# An antibody Fv against a KaiB family protein

The surface this antibody covers is mostly loop: the end of a helix and the turn after it, both carrying acidic side chains, flanked by stretches near the two termini. The target is a circadian clock KaiB family protein from Nocardioides sp.

Target sequence: MNHDCAIEPGDQAEVSHQFRLFIAGASPRSARARNNLVRVCDDTVPGDYAIEVVDVLDQPDLAEDFSVLATPLVVRVTPLPPRRAVGDFTDLQRLAAAMDLYRLPQEESTT

Starting Fv: VH: QVQLLQSGAELVRPGSSVKISCKASGYTFTDYLIHWVKQRPGQGLEWIGQILPKNGRTHYNGNFRDKATLTADKSSSTAYMHLSSLTSEDSAVYFCARSAYRRRDLDYWGQGTLVTVSA VL: DIQMTQSPASLSVSVGETVTITCRASENIDDRLIWYQQKQGKSPQLLVYAASNLADGVPSRFSGSGSGTQYSLKINSLQSEDFGSYYCQHFFYSLSTFGAGTKLEIK

Backbone model:
């Protein structure tokens, strides 16, 4: 389940970075994707993020609303504009770049 | 200008507790992490932990997990560190310092609070 | 856990000399390294962030370098105000740790 996303819904309003991680069932690939997303967030925005894990098998309507064509899929819902990446995120630097999570603030977004 | 102003020196007995304050001014308190650092006399710096005042989330050095408790009050722009079950090993200067998320450097420091644990 | 080894522990030098202080990590930390100066009786002050970036107001005689597991702080043409203690700091995900420090003394 969602580790540092144990923040209650009201507490999620007090983070700047909100993610949805779409998975298809519990699997080693889903676990790697979640762990790698946590690692990138802890490296760049420690404490200022929340991750909602959405199993598309349990919530197919939400998966359709986000146009989920492959899993695992991460969507950075906030800050705007949204960012998306597919895979299990083994390349942490590539995931960070895709989510616009830079250690040095002058890096431009790759939108 | 950014300022972190810490509470005054404390002289306390073994087995007691102390709460040190760190009042921030000159910036948006909820946008930066507050770190706490221990320095025993003539010794180096030891990281205790950090708090994000926006939501109260904390991360601790494992050596301090049962010693220190970090809190923040957004309304007063003040961070606090509570030290429990004091021993002579806790006699030190304690600093607060802030960091931005991305760079993680401690760019502004408080003046330090001396805690002396004496029987 | 990442172990940091800072060396030397102390150094006795004269004004005008060039000094190098090192920090070695037990594994690759990818420039997640910061340097501080602490003059006696004062709070630490930021010198270098992200291994090689000089903080605002830091004299150009200071420089940071290194990558991977080995990092250095260099002071060219040491000045009298440079004596004191120097600390590296690394961060690893949500955690942080300091090197043991280097005391720089007048010879």
């Amino acid at each position: 389940m969602n580790h540092d996303c144990a923040i209650e819904p009201g507490d999620q309003a007090e983070v700047s970075h909100q993610f949805r991680l779409f998975i298809a069932g519990a699997s080693p690939r889903s676990a790697r994707a979640r762990n790698n997303l946590v690692r990138v967030c802890d490296d760049t925005v420690p404490g200022d993020y929340a991750i909602e894990v959405v199993d598309v098998l349990d919530q197919p309507d939400l998966a359709e609303d986000f146009s989920v064509l492959a899993t695992p899929l991460v969507v950075r819902v906030t800050p705007l504009p949204p960012r998306r990446a597919v895979g299990d995120f083994t390349d942490l630097q590539r995931l960070a770049a895709a989510m616009d999570l830079y250690r040095l603030p002058q890096e431009e977004s790759t939108t | 200008q950014v300022q972190l102003l810490q509470s005054g020196a404390e002289l306390v007995r073994p087995g007691s507790s102390v709460k040190i304050s760190c009042k921030a001014s000159g910036y948006t308190f909820t946008d930066y992490l507050i770190h706490w650092v221990k320095q025993r006399p003539g010794q180096g710096l030891e990281w205790i932990g950090q708090i994000l005042p926006k939501n109260g989330r904390t991360h601790y050095n494992g050596n301090f997990r049962d010693k220190a408790t970090l809190t923040a009050d957004k309304s007063s722009s003040t961070a606090y560190m509570h030290l429990s079950s004091l021993t002579s090993e806790d006699s030190a200067v304690y600093f607060c310092a802030r960091s931005a998320y991305r760079r993680r450097d401690l760019d502004y420091w408080g003046q330090g609070t001396l805690v002396t644990v004496s029987a | 856990d990442i172990q940091m080894t800072q060396s030397p522990a102390s150094l006795s030098v004269s004004v005008g000399e060039t000094v190098t202080i090192t920090c070695r990590a037990s594994e690759n930390i990818d420039d997640r390294l910061i340097w501080y100066q602490q003059k006696q009786g004062k709070s630490p002050q930021l010198l270098v962030y992200a291994a090689s970036n000089l903080a605002d107001g830091v004299p150009s005689r200071f420089s940071g370098s290194g990558s991977g597991t080995q990092y250095s702080l260099k002071i060219n043409s040491l000045q009298s105000e440079d004596f004191g203690s120097y600390y590296c700091q690394h961060f690893f995900y949500s955690l942080s740790t300091f090197g043991a420090g280097t005391k720089l003394e007048i010879k």

Every structure here is modelled, and each edit's effect is inferred from computation rather than measured. Numbering is sequential along each chain, not by an antibody scheme.

Initially, CDR-H2 lies against target P46, G47 and D48, while CDR-H3 and the light chain reach target D43 and R103. Each step edits the incumbent, the best design so far.

## Step 1

Heavy-chain L52D + light-chain F91L scores far below the starting design, with no reliable pose. Heavy-chain L52 rests against target G47 and D48, so aspartate probably brings like charges together. Light-chain F91's contact with target R103 may suffer too.

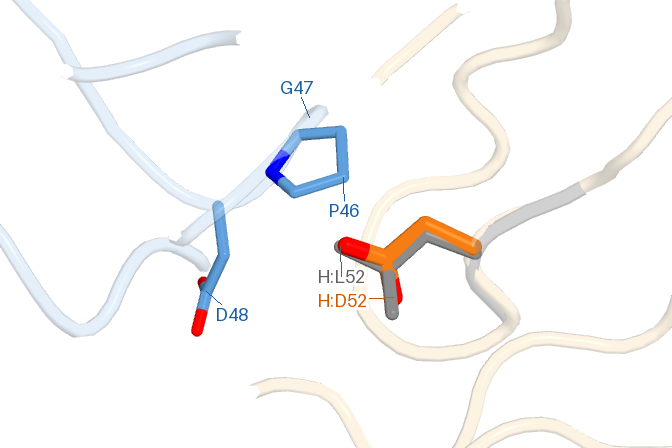
Heavy-chain L52D overlaid on the incumbent's pose, old side chain gray and new orange, with target P46, G47 and D48 in blue. Each close-up shows one of several predicted models, with close polar atoms joined by dashes; only those that persist from model to model count as bonds in the text.

## Step 2

Heavy-chain Y101F + light-chain S94D is predicted to bind far worse and cannot be placed confidently. Heavy-chain Y101 hydrogen-bonds to target D48, which phenylalanine's side chain cannot do. Light-chain S94 grazes target D42, where aspartate could be repelled. Either edit might be responsible.

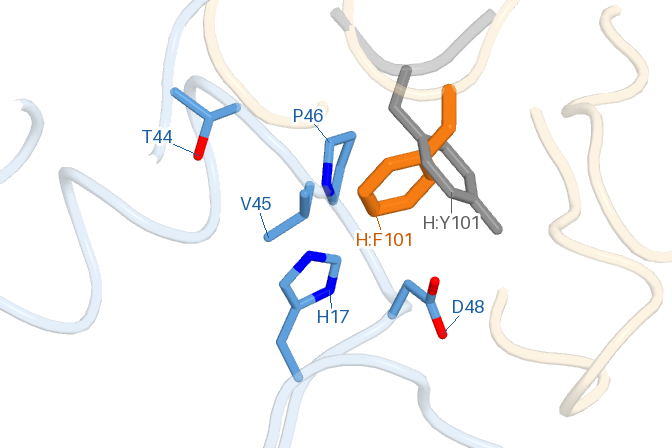
Heavy-chain Y101F overlaid on the incumbent's pose, near target V45, P46 and D48.

## Step 3

Heavy-chain K54A + light-chain D30Y is predicted to be strongly deleterious. No dependable pose emerges, plausibly because two salt bridges go at once: heavy-chain K54 to target D48, and light-chain D30 to target R103.

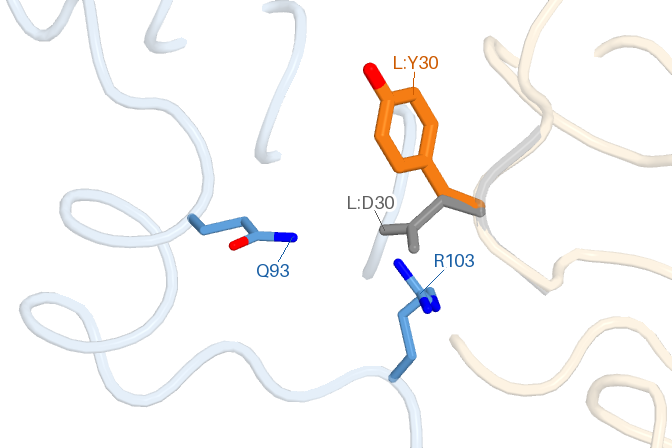
Light-chain D30Y overlaid on the incumbent's pose, beside target Q93 and R103.

## Step 4

With heavy-chain R57Y + light-chain Y93E, predicted affinity is lower. The glutamate gains a salt bridge to target R39, but the new tyrosine only lies against target P46 and G47, where arginine hydrogen-bonded to the G47 and Y49 backbone. The pose shifts and other contacts break, apparently outweighing the gain.

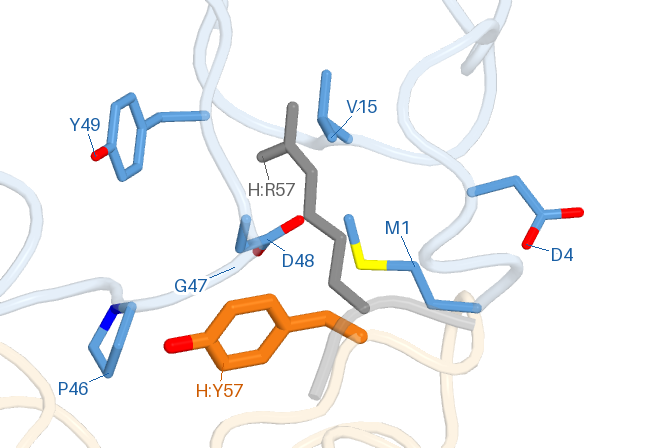
Heavy-chain R57Y with target P46, G47, D48 and Y49.

## Step 5

Heavy-chain L52N + light-chain Y93F scores far below the incumbent, and its placement is uncertain. Polar asparagine may replace leucine poorly against target G47 and D48, though light-chain Y93, beside target R39, loses its hydroxyl simultaneously.

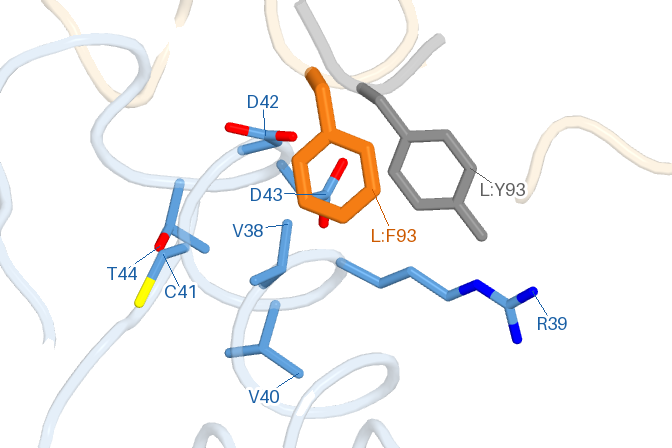
Light-chain Y93F overlaid on the incumbent's pose, near target R39, D42 and D43.

## Step 6

Heavy-chain K54R + light-chain D30E is predicted to bind worse. Arginine keeps the salt bridge to target D48 but loses lysine's hydrogen bond to target S16, while glutamate lets go of target Q93 and R103. Both charges are preserved, so side-chain geometry seems to matter.

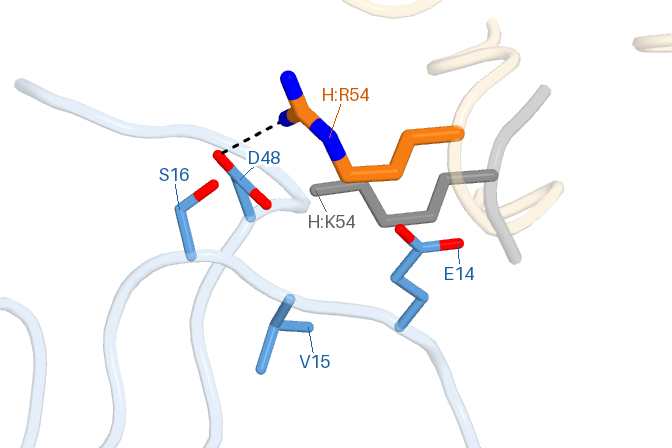
Heavy-chain K54R with target E14, S16 and D48.

## Step 7

For heavy-chain L52V + R104P, predicted affinity is much lower, without a trustworthy pose. Heavy-chain R104 hydrogen-bonds to the target D43 backbone and leans on target P46. Proline cannot donate that bond and may bend CDR-H3, while valine shortens the reach toward target G47.

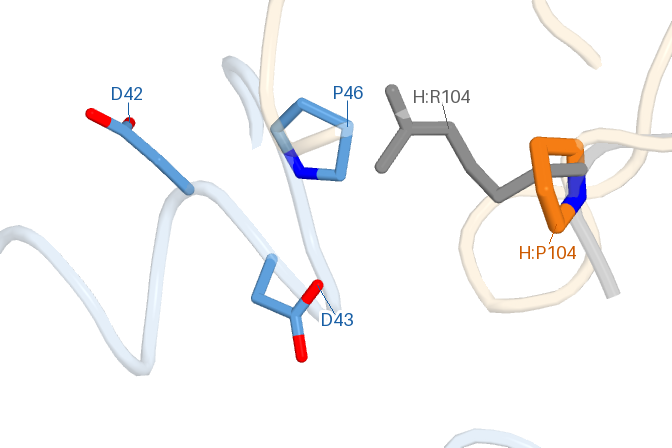
Heavy-chain R104P overlaid on the incumbent's pose, near target D42, D43 and P46.

## Step 8

Light-chain D30I + Y93E is predicted to bind far worse, with its position unresolved. Y93E allowed a pose in step 4, so suspicion falls on isoleucine removing the salt bridge to target R103, although neither edit is tested alone.

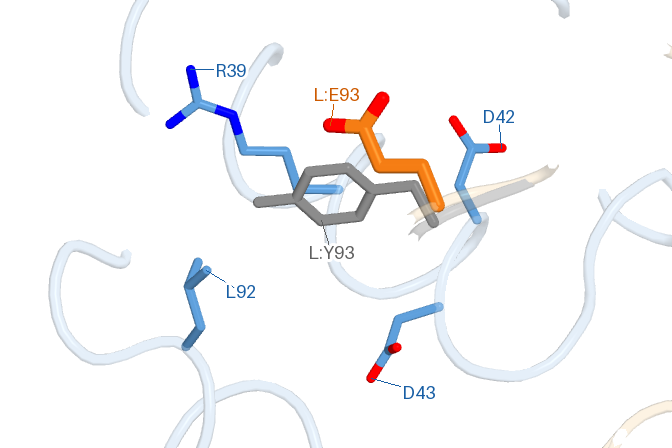
Light-chain Y93E overlaid on the incumbent's pose, near target R39, D42 and D43.

## Step 9

Heavy-chain L33F + L106F scores far below the incumbent and yields no convincing complex. The first leucine only brushes target P46 and the second has no consistent target contact, so contacts do not explain this result.

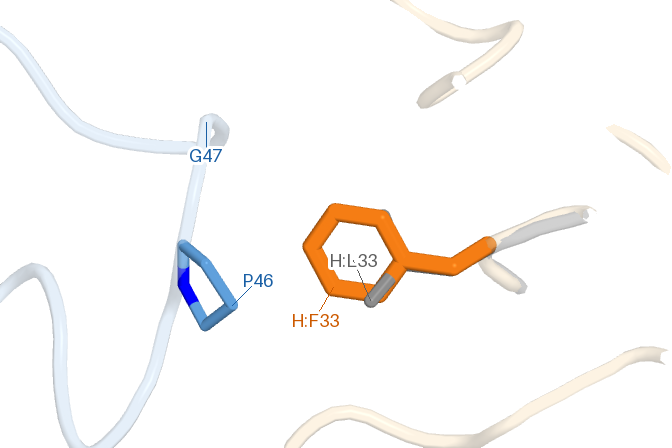
Heavy-chain L33F overlaid on the incumbent's pose, beside target P46 and G47.

## Step 10

Heavy-chain L52I + R103S is predicted to be highly deleterious, leaving the pose uncertain. Serine probably cannot match arginine's packing against target L104 and P105. Even isoleucine may fit poorly against target G47 and D48: all four replacements of heavy-chain L52 fare badly, though always alongside another edit.

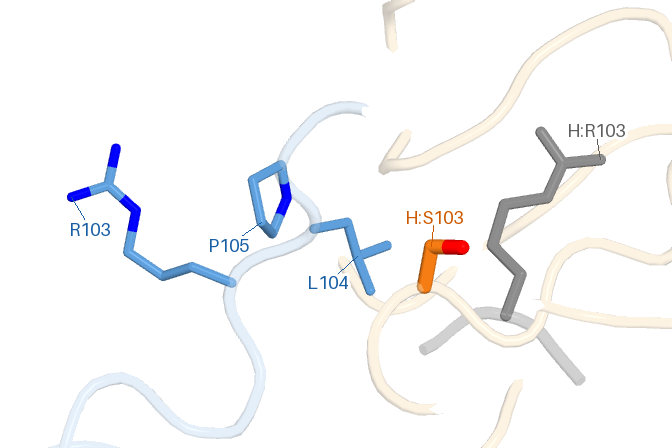
Heavy-chain R103S with target R103, L104 and P105.

## Step 11

Heavy-chain Y101V + light-chain F92L is predicted to bind better and becomes the incumbent. Valine gives up the hydrogen bond to target D48 and sits against target V45 and P46, a nonpolar patch that plausibly suits it. The leucine just grazes target D43, where phenylalanine made no lasting contact. Credit cannot be divided, but the tyrosine hydroxyl looks dispensable, casting suspicion on light-chain S94D in step 2.

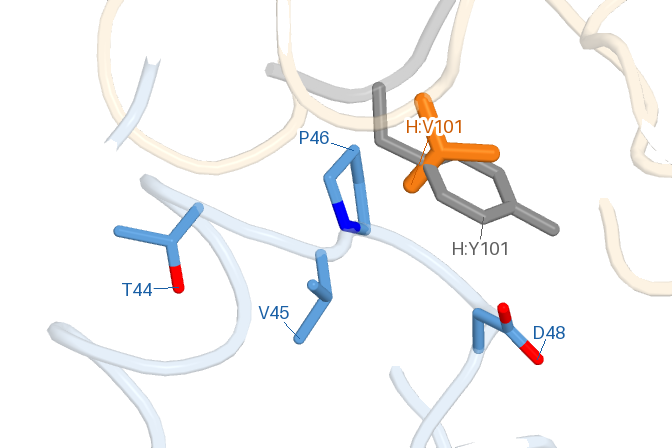
Heavy-chain Y101V with target V45, P46 and D48.

## Step 12

Heavy-chain R103L + light-chain A50M scores below the new incumbent. Leucine settles against target L104, which arginine now only skims, but methionine loses alanine's contact with that same residue. Heavy-chain packing against target P46 and G47 also slips, perhaps explaining the net cost.

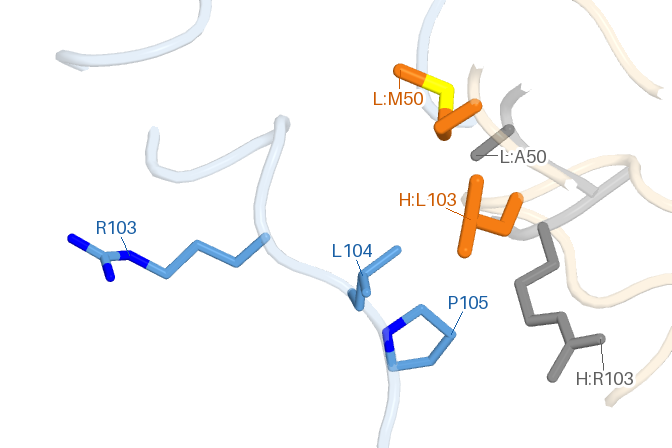
Heavy-chain R103L + light-chain A50M with target R103, L104 and P105.

## Step 13

Heavy-chain K54T + R57Q has far lower predicted affinity and no reliable placement. In the incumbent, the lysine pairs with target D48, and the arginine with target D11 and the G47 and Y49 backbone. Shorter, neutral side chains presumably cannot sustain this network.

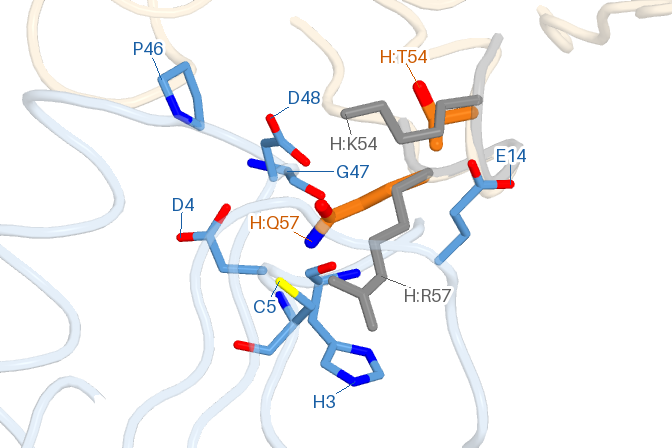
Heavy-chain K54T + R57Q overlaid on the incumbent's pose, near target E14, G47 and D48.

## Step 14

Heavy-chain R104L + light-chain D30E is predicted to bind much worse, and the pose is indeterminate. Leucine, like proline earlier, cannot reproduce arginine's hydrogen bond to the target D43 backbone. Glutamate may again lose target R103, as in step 6.

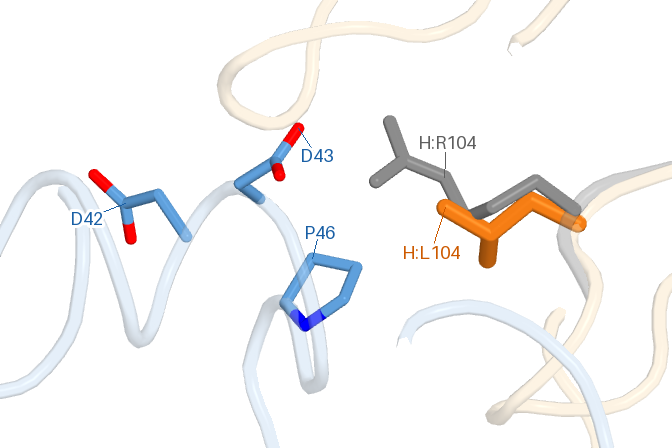
Heavy-chain R104L overlaid on the incumbent's pose, near target D42, D43 and P46.

## Step 15

Heavy-chain T58P + R102Y scores far below the incumbent. The arginine lies against target V45 and L101, hydrogen-bonding to target H17 and the D100 backbone. Tyrosine trades all this for packing against target R103 and P105, probably a poor exchange. Heavy-chain position 58 has no persistent target contact either way, but proline could distort CDR-H2.

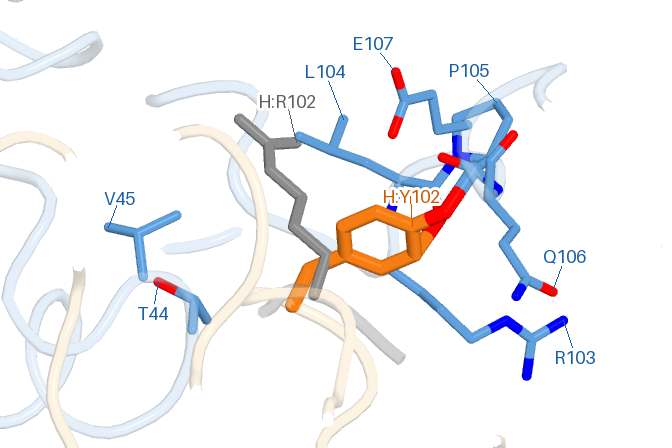
Heavy-chain R102Y with target V45, R103 and P105.

## Step 16

Light-chain A50P + F91W is predicted to be beneficial, and both edits are carried forward. Whereas phenylalanine rested on target R103, tryptophan hydrogen-bonds to target D43, including its backbone. Proline gives up alanine's contact with target L104. The indole's hydrogen-bond donor is an attractive explanation, though proline may help by shaping CDR-L2.

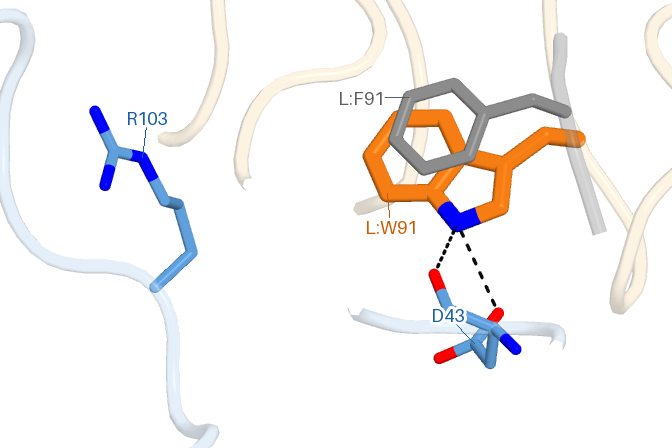
Light-chain F91W with target D43 and R103.

## Step 17

With light-chain Y49D + A55M, predicted affinity is higher, making this the incumbent. The framework tyrosine lay against target Q106; aspartate instead forms a salt bridge with target R103. Methionine now covers Q106, which alanine scarcely reached, and CDR-H3 gains hydrogen bonds to target R103 and L104. The edits appear complementary, one supplying charge and the other packing.

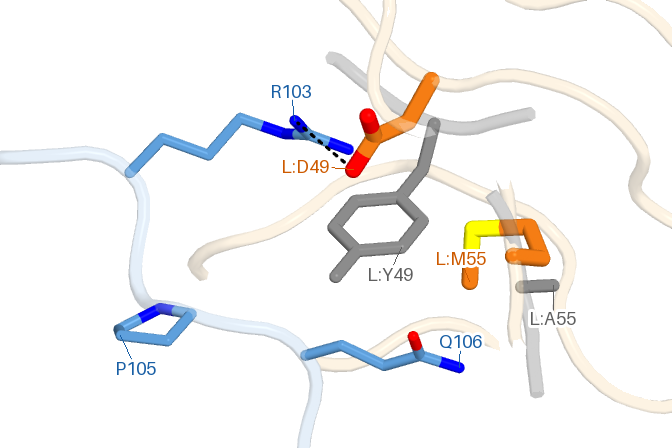
Light-chain Y49D + A55M with target R103, P105 and Q106.

## Step 18

Heavy-chain Y108R + light-chain D30S is predicted to be neutral, so the incumbent stays. Neither residue at heavy-chain 108 holds a target contact. Light-chain D30 by now only brushes target Q93, which may be why serine is tolerated. Some contacts disappear elsewhere, including heavy-chain D105's salt bridge to target R103, without evident cost.

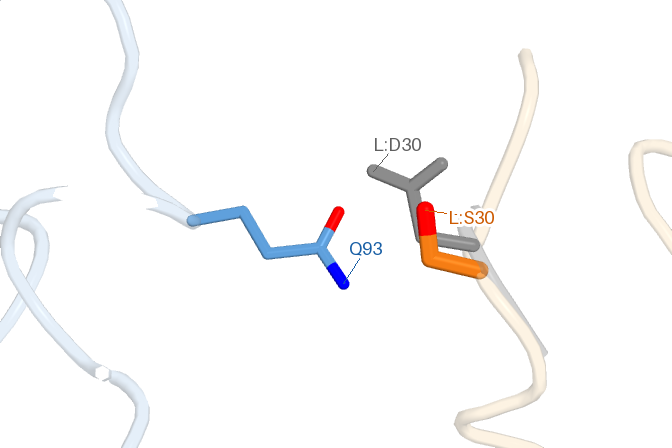
Light-chain D30S with target Q93.

## The final design

The best design comes from step 17 and scores far above the start, with a confidently predicted interface. It carries heavy-chain Y101V and light-chain Y49D + A50P + A55M + F91W + F92L.

Final Fv: VH: QVQLLQSGAELVRPGSSVKISCKASGYTFTDYLIHWVKQRPGQGLEWIGQILPKNGRTHYNGNFRDKATLTADKSSSTAYMHLSSLTSEDSAVYFCARSAVRRRDLDYWGQGTLVTVSA VL: DIQMTQSPASLSVSVGETVTITCRASENIDDRLIWYQQKQGKSPQLLVDPASNLMDGVPSRFSGSGSGTQYSLKINSLQSEDFGSYYCQHWLYSLSTFGAGTKLEIK

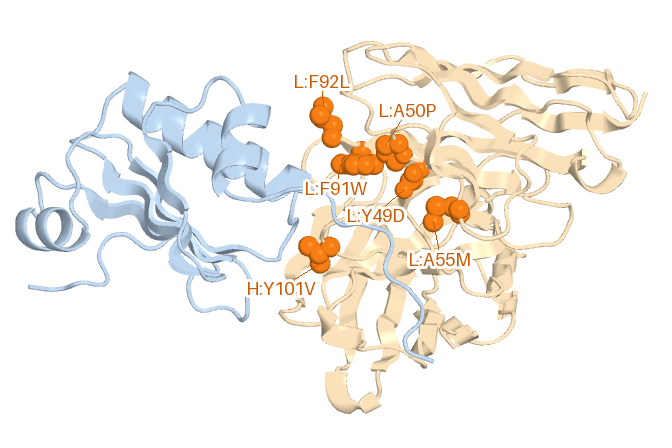
The final complex, target pale blue and binder pale orange, with side chains that differ from the start as orange spheres.

## What this target wants

Because every edit comes paired, preferences at single positions remain inferences. Along target D42 to Y49, the predictions favor positive charges and hydrogen-bond donors: heavy-chain K54 at D48, heavy-chain R57 and R104 on the target backbone, and light-chain R32 and W91 at D43. Aliphatic packing completes this patch, with heavy-chain L52 against target G47 and D48, and heavy-chain V101 against target V45.

Along the target's C-terminal stretch, they favor the long arginines at heavy-chain 102 and 103, which combine packing with backbone hydrogen bonds. Target R103 is best met by acids, here light-chain D49 and heavy-chain D105, and target Q106 by a side chain with reach, such as light-chain M55. In that setting, light-chain D30 appears replaceable.

The predictions argue against replacing heavy-chain L52, removing the basic contact residues of CDR-H2 and CDR-H3, or placing acids beside target D42 and D48.